User: My target is a Burkholderiaceae protein containing an H-NS-like C-terminal DNA-binding domain, paired with a 93-residue minibinder.

Target sequence: MSLESERAAAIVWIRVQMARHGLTLADLQAAGCFAVVVPPPAPAPAPTRTYRDAEGRKWDGQGEMPAWLQWAVNAGQSAEHFRVG

Starting binder: SSRIRFRIRRSGDRITITVRRGGRVRSVTMPVNSPLEILLSMIENAKSPDELRFYAQAFVGVLLVVLKAKKKGLSFAEFMEEANEVDAEIDDD

In silico complex, binder last:
Amino acid sequence: MSLESERAAAIVWIRVQMARHGLTLADLQAAGCFAVVVPPPAPAPAPTRTYRDAEGRKWDGQGEMPAWLQWAVNAGQSAEHFRVG
Amino acid sequence: SSRIRFRIRRSGDRITITVRRGGRVRSVTMPVNSPLEILLSMIENAKSPDELRFYAQAFVGVLLVVLKAKKKGLSFAEFMEEANEVDAEIDDD
């Protein structure tokens, strides 16, 4: 059996377990276990920020802080030292 | 049928999911705020059937805890803060 077939079988098994326990995607979203983007009601859009290291790795300031930036912050540097925009 | 046992323990902002099946014990640690997203990514990127099965089992362990949290009207993270450690199990038949 190919690896792709094994992956499909794993997904099917997960869906079977959800059905057995009466869990829907909405239940999982409400539990906060997924980063599912639900558009907020018409708030003013916030400008994105760009962070970049000397090796060209980027982050837009949204979502989880990348490991390269998290390491620097944990070592005592300010994230603002890496900000470009 | 075979039985799969799960333990999810919170330490700070991280959880450790431990899966026990057939005398074999495996664990994975991840942030508490997005465990199903992370496990889906691990399933998509897994390189062996053994890893696939482990991550799928860990996913179901989280689902069982979500069910417990739902019964109390709590998010997953809120439930893990209150409980700190939770056991669950299924029969895989």

What is the site like?

Model: It is mostly helical. The target offers a hydrophobic surface, including Trp13, Ile14, Met18, Leu28, Cys33 and Phe34, bordered by charged Glu6, Arg7, Arg20 and Asp27. The binder covers it mainly with its first two helices. All structures and outcomes here come from comparing computed predictions, not from measurements.

User: The first step is Ile43→Val + Leu52→Ala + Ile90→Leu. On the target, these touch Arg7, the Leu3/Glu6/Arg7 patch and Trp13, respectively. What happens?

Model: The variant ties with the start in silico and is set aside. Val43 meets target Ile11, Ala52 keeps only Arg7, and Leu90 stays on Trp13. New packing on target Ala10 and Phe34 may offset the losses.

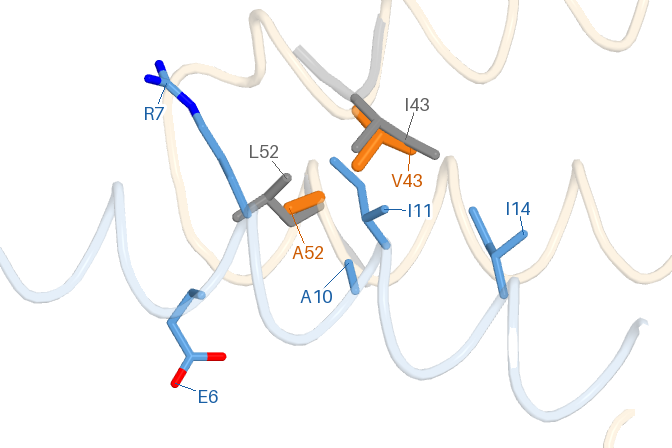
Leu52→Ala and Ile43→Val near target Glu6, Arg7 and Ile11, with old side chains gray, new ones orange and target residues blue. Throughout, dashed lines are the polar contacts of just the one model drawn; the discussion ignores those that don't recur across predictions.

User: What about Asn33→Thr, in a loop that grazes target Gly32 and Cys33?

Model: It makes no appreciable difference in silico. Thr33 has no lasting target contact, which suggests that this position contributes little.

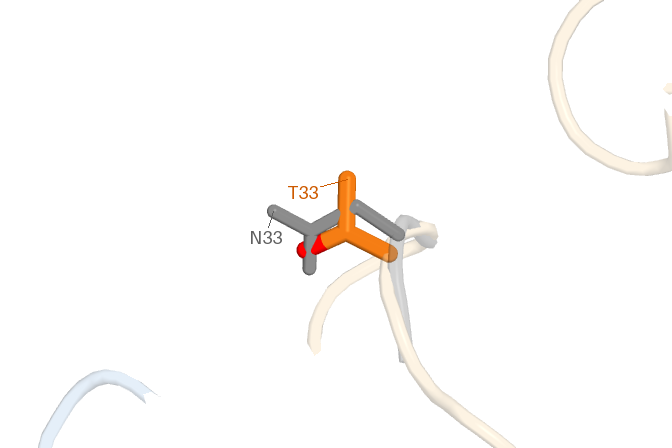
Asn33→Thr, with no target residue close enough to draw.

User: Binder Glu37 lies against target Phe34 and shares a backbone hydrogen bond with Cys33. How does Glu37→Asp fare?

Model: It comes out level with the start. Asp37 keeps target Phe34 and bonds to the backbone of Ala35 instead, probably an even trade.

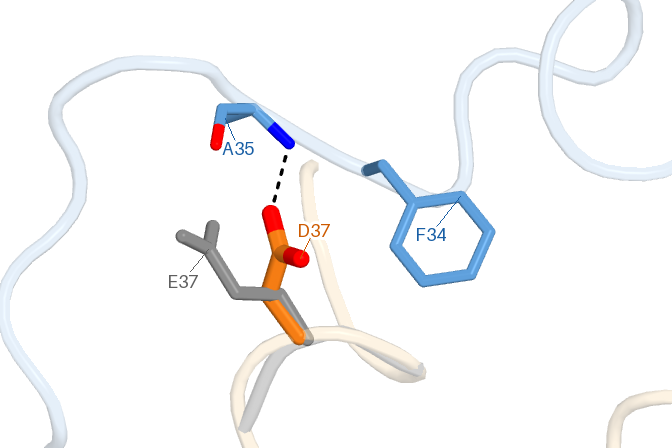
Glu37→Asp beside target Phe34 and Ala35.

User: And Leu52→Pro + Ala56→Val + Phe59→Leu? These second-helix residues together cover target Leu3, Glu6, Arg7, Trp13 and Ile14.

Model: This underperforms the start by a wide margin in silico, with no reliable placement from which to read contacts. Proline may disrupt the helix and valine may crowd the target, but the effects cannot be separated.

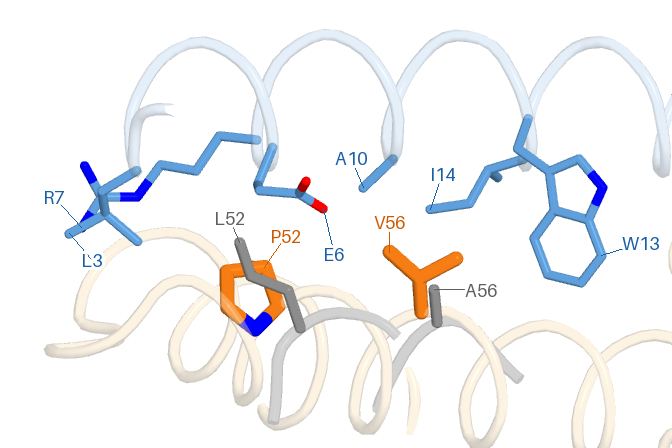
Ala56→Val and Leu52→Pro with target Leu3, Glu6, Arg7, Trp13 and Ile14.

User: What of Glu37→Asp + Lys47→Ile + Asp92→Ser? Besides Glu37's contacts, binder Lys47 brushes target Leu3, while Asp92 packs against and hydrogen-bonds to target Trp13.

Model: The computed result is a tie. Asp37 again bonds to target Ala35, Ile47 remains peripheral, and Ser92 lets go of Trp13, so that contact may be dispensable.

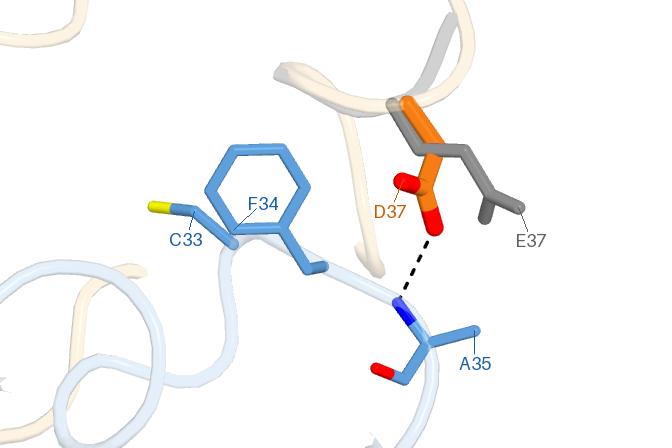
Glu37→Asp alongside target Cys33, Phe34 and Ala35.

User: Binder Pro49 rests on target Leu3 and Glu6. What does Pro49→Lys do?

Model: It matches the start, which remains the best design so far. Lys49 keeps target Glu6 and bonds to the backbone of Met1, perhaps balancing packing lost farther along the binder helix.

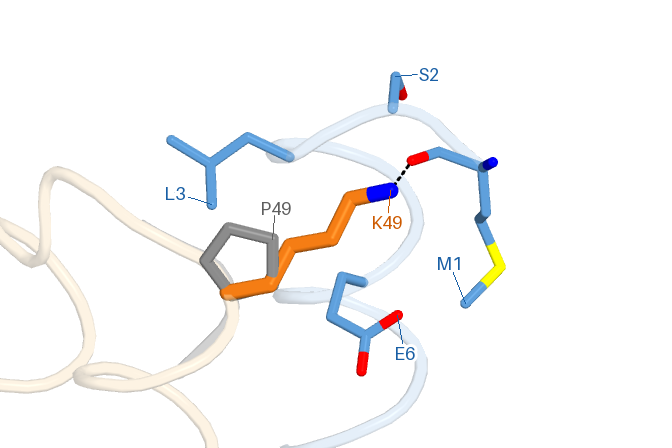
Pro49→Lys near target Met1, Leu3 and Glu6.

User: How about Leu52→Ile, at the position facing target Leu3, Glu6 and Arg7?

Model: It outperforms the start in silico and is carried forward. Ile52 touches target Glu6 and Arg7 with no new partner, so the contacts don't explain the gain. Its branched shape may simply fit better.

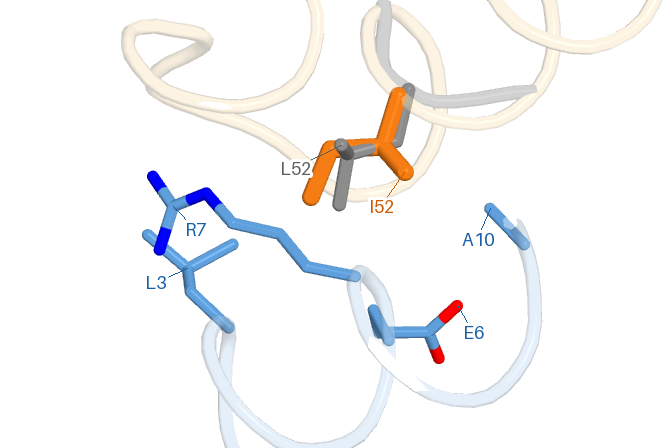
Leu52→Ile among target Leu3, Glu6, Arg7 and Ala10.

User: On that design, what does Asp92→Ser do alone, given the aspartate's bond to target Trp13?

Model: Performance is essentially unchanged, so Asp92 stays. Serine again makes no stable contact, supporting the idea that this bond matters little.

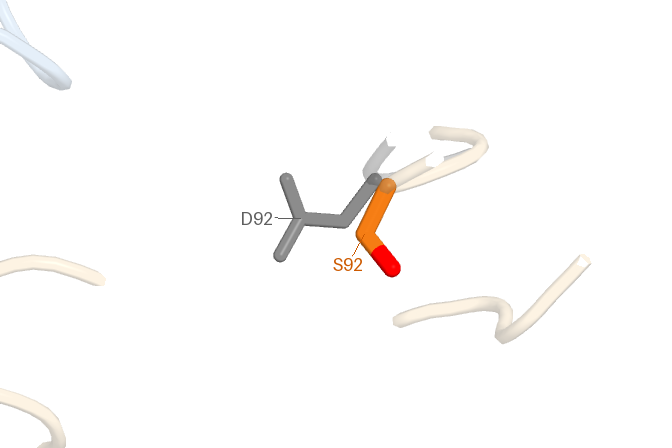
Asp92→Ser, with no target residue within drawing range.

User: Next is Asn45→Ser + Val60→Ala + Leu67→Glu. Asn45 skims target Arg7, Val60 sits on target Trp13, Ile14 and Gln17, and Leu67 meets target His21 and Leu23.

Model: The variant draws level with the best design so far and is not kept. Ser45 remains marginal, Ala60 retains only target Trp13, and Glu67 hydrogen-bonds to target His21, possibly compensating for the lost packing.

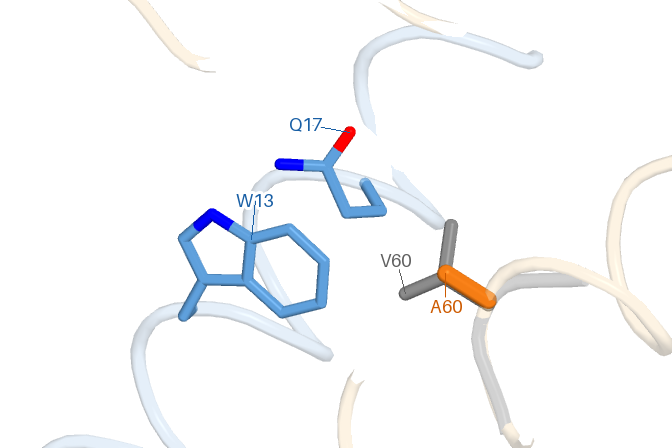
Val60→Ala opposite target Trp13 and Gln17.

User: And Asn33→Met + Val60→Gln + Val66→Tyr? Asn33 skirts the target's Gly32 to Ala35 loop, Val60 faces its Trp13 patch, and Val66 touches its Ala31.

Model: In silico, this underperforms severely, and the binder's placement becomes too uncertain to interpret. Burying a polar glutamine or squeezing in a tyrosine could be responsible, though neither is tested alone.

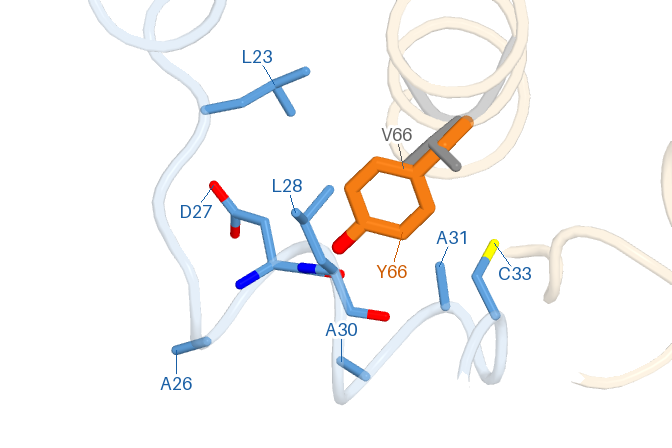
Val66→Tyr overlaid on the earlier pose, near target Asp27, Leu28 and Ala31.

User: Consider Phe59→Leu + Val62→Leu + Leu67→Met. Phe59 contacts target Ile14, Val62 just reaches target Cys33, and Leu67 lies on target His21 and Leu23.

Model: The combination underperforms the best design so far in silico. Leu59 and Met67 keep the same partners, while Leu62 has none. Losing the aromatic ring may loosen the fit, but the contacts identify no clear cause.

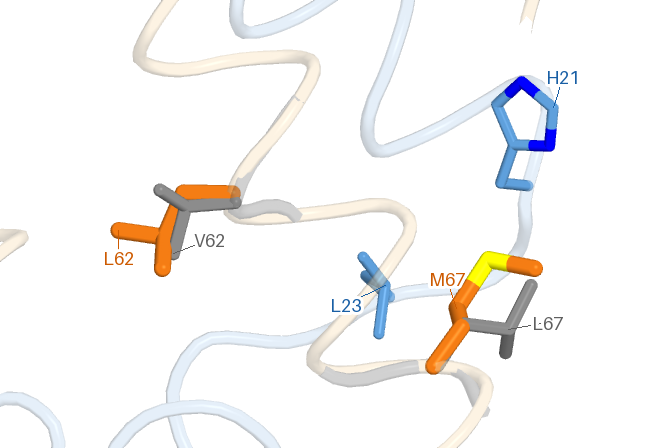
Leu67→Met and Val62→Leu with target His21 and Leu23.

User: Binder Ile90 leans on target Trp13. What follows from Ile90→Val?

Model: The two designs are about even, and Ile90 stays. The shorter valine leaves target Trp13 and only grazes Gln17, Arg20 and His21, so this packing appears secondary.

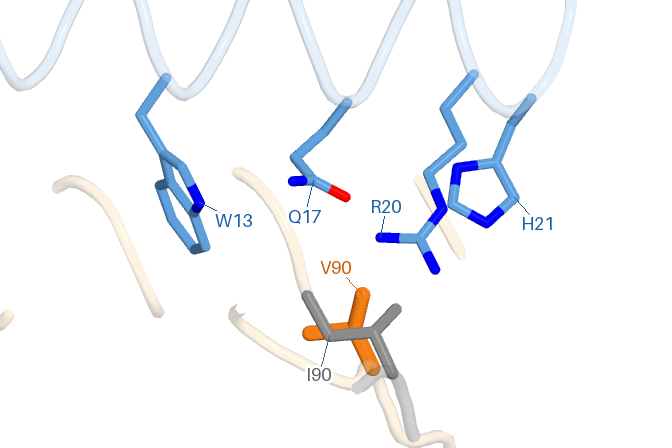
Ile90→Val near target Trp13, Gln17, Arg20 and His21.

User: What about Phe59→Tyr, where the ring meets target Ile14?

Model: Tyrosine outperforms phenylalanine in silico and joins Ile52 in the best design so far. It still rests on target Ile14. Elsewhere, binder Arg9 gains a salt bridge to target Glu80 but also nears the like-charged Arg83. The added hydroxyl has no evident partner, so the reason is unclear.

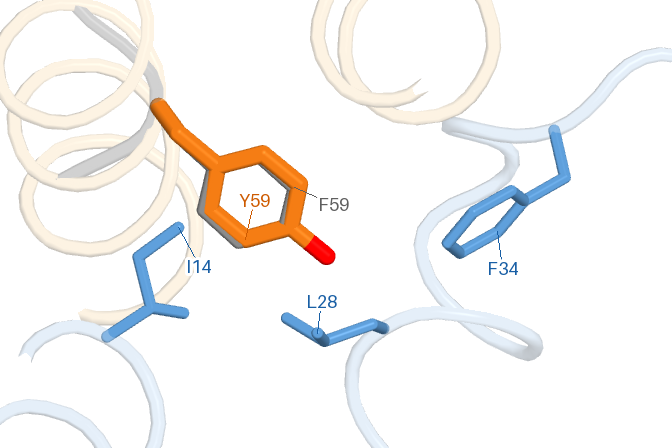
Phe59→Tyr among target Ile14, Leu28 and Phe34.

User: Now take Val25→Met + Arg53→Phe + Tyr59→Trp. Val25 touches target Met65 and Gln70 outside the main site, Arg53 forms a salt bridge with target Glu6, and Tyr59 covers target Ile14.

Model: This step underperforms in silico. Met25 adds target Val73 and Trp59 reaches target Met18 and Leu28, but Phe53 merely lies against Glu6. The lost charge pair or tryptophan's bulk may outweigh the extra contact.

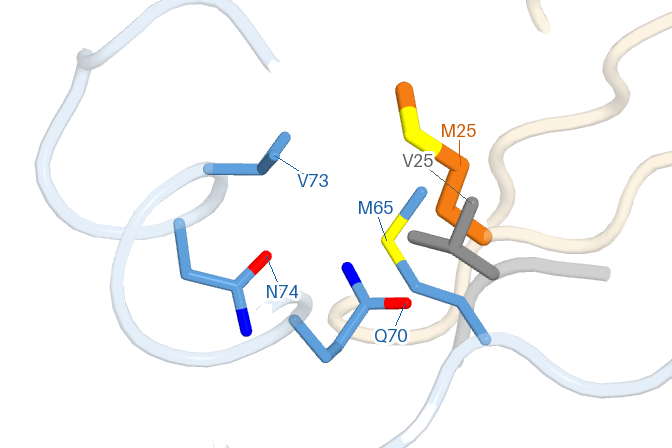
Val25→Met beside target Met65, Gln70 and Val73.

User: How does Arg24→Tyr + Ile43→Asp + Leu63→Val compare? Arg24 pairs with target Glu64, Ile43 holds target Arg7 through packing and a backbone bond, and Leu63 contacts target Met18 and Leu28.

Model: Against the best design so far, it underperforms in silico. Tyr24 loses the salt bridge and Asp43 hardly reaches target Arg7, while Val63 keeps its partners with a smaller side chain. Any of these could contribute.

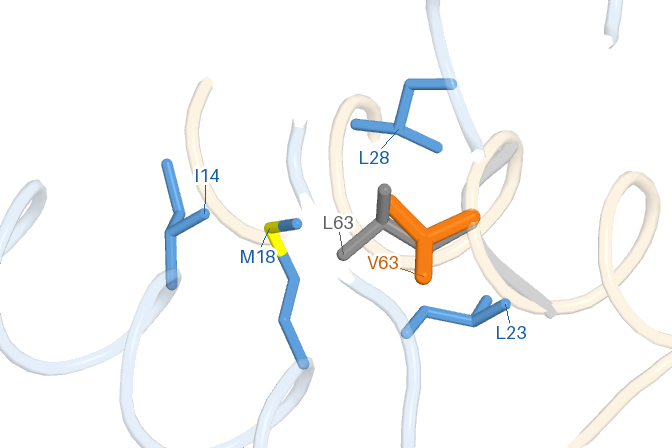
Leu63→Val facing target Ile14, Met18, Leu23 and Leu28.

User: Binder Ser34 sits in a loop against target Ala35. What does Ser34→Tyr give?

Model: It gives a tie, so it is not adopted at this step. The ring spreads over target Cys33, Phe34 and Ala35, but that wider coverage seems insufficient by itself.

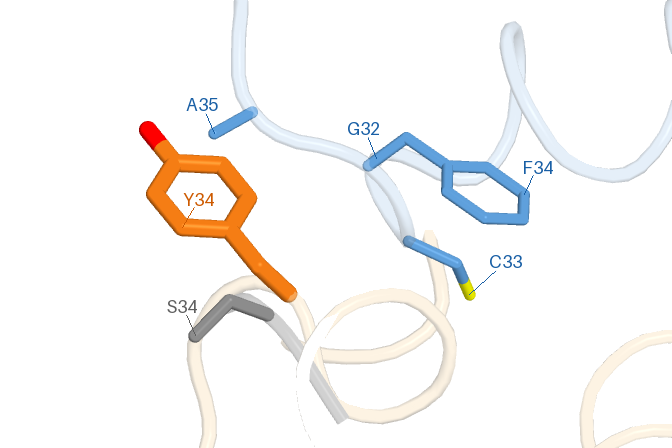
Ser34→Tyr along target Gly32, Cys33, Phe34 and Ala35.

User: And Arg20→Glu + Glu37→Gly + Val60→Leu? Binder Arg20 hydrogen-bonds to target Val73 and Asn74, Glu37 lies on target Phe34, and Val60 meets target Trp13, Ile14 and Gln17.

Model: Together they underperform in silico. Glu20 loses those bonds, Gly37 scarcely reaches the target, and Leu60 gives up Ile14. Binder Gln57 and Ile90 also leave target Trp13, so the cost may be spread across several places.

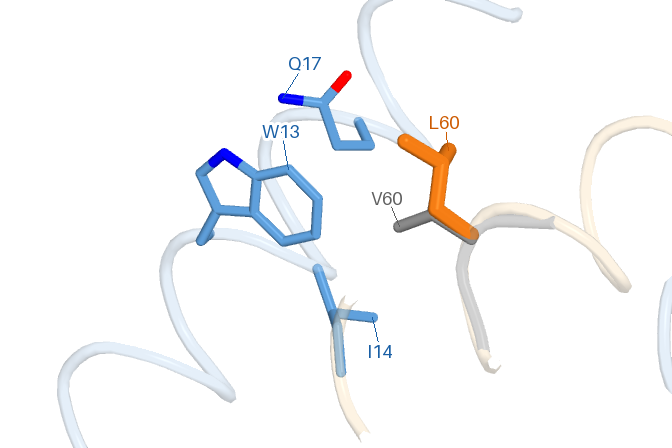
Val60→Leu opposite target Trp13, Ile14 and Gln17.

User: What about Ser34→Tyr + Leu67→Arg + Asp91→Pro? Ser34 touches target Ala35, Leu67 covers target His21 and Leu23, and Asp91 brushes target Arg20.

Model: This set outperforms the best design so far in silico, and all three are kept. Tyr34 covers target Cys33 through Ala35, while Pro91 has no persistent contact. Arg67 preserves leucine's packing and adds a hydrogen bond to target His21's backbone, as suits a long chain with a polar tip. Since Tyr34 alone ties, the gain probably involves Arg67, Pro91 or the combination.

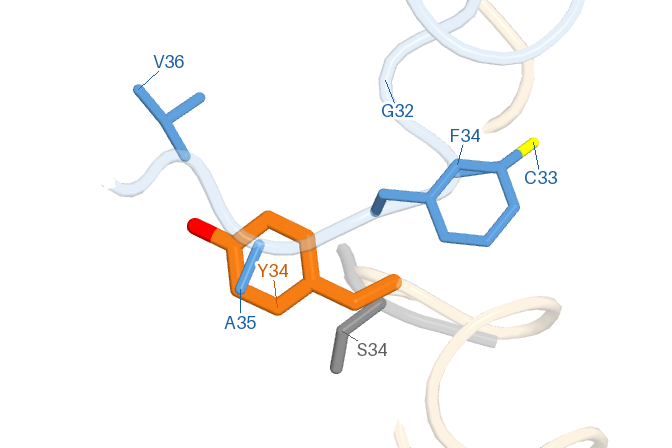
Ser34→Tyr beside target Cys33, Phe34, Ala35 and Val36.

User: Binder Ile52 contacts target Glu6 and Arg7. How does Ile52→Val do?

Model: It performs comparably in silico, so Ile52 remains. Valine keeps both partners and, like isoleucine, branches close to the backbone, a shape that may suit this spot.

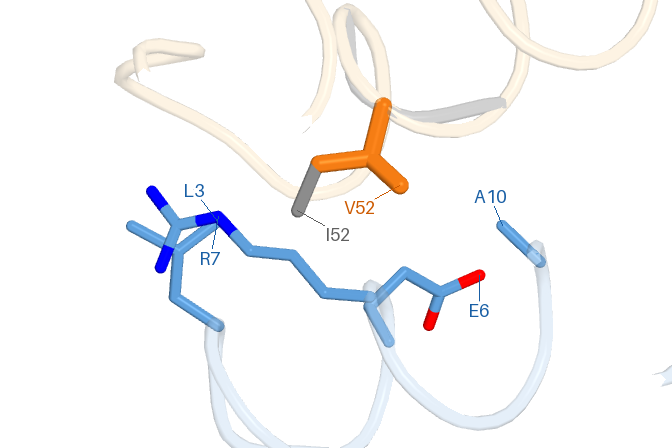
Ile52→Val near target Leu3, Glu6, Arg7 and Ala10.

User: Which design is best overall?

Model: The one carrying Ser34→Tyr + Leu52→Ile + Phe59→Tyr + Leu67→Arg + Asp91→Pro. It far outperforms the start in silico, and its interface is predicted with confidence.

Final binder: SSRIRFRIRRSGDRITITVRRGGRVRSVTMPVNYPLEILLSMIENAKSPDEIRFYAQAYVGVLLVVRKAKKKGLSFAEFMEEANEVDAEIPDD

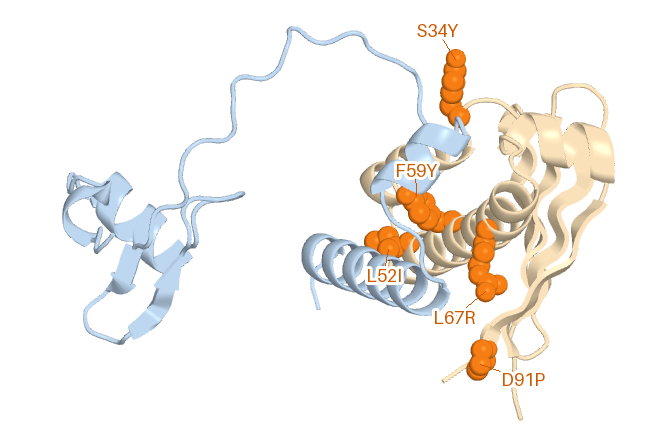
The final complex, with the target pale blue, the binder pale orange and side chains that differ from the start as orange spheres.

User: What does this target want from a binder?

Model: The predictions favor a largely hydrophobic second helix, with Ala56, Tyr59, Val60, Leu63 and Val66 covering the target surface around Trp13, Ile14, Met18 and Leu28. Binder Leu36, Glu37 and Leu40 hold the target's Cys33/Phe34 loop, and the backbone around binder Ile43 engages target Arg7. At the rim, binder Arg53, Lys70 and Asp93 pair with target Glu6, Asp27 and Arg20, respectively.

The clearest preferences, each tested alone, are isoleucine over leucine at binder position 52 and tyrosine over phenylalanine at 59. Tyr34, Arg67 and Pro91 are favored only as a group, while positions 33, 49, 90 and 92 each tolerate a single replacement.

The cautions all come from combined replacements, so they are less certain. The predictions lean against proline at binder position 52, leucine or tryptophan at 59, larger side chains at 56, 60 and 66, glycine at 37, aspartate at 43, and removing arginines that bond to the target. They favor a close fit and paired charges over simply touching more of its surface.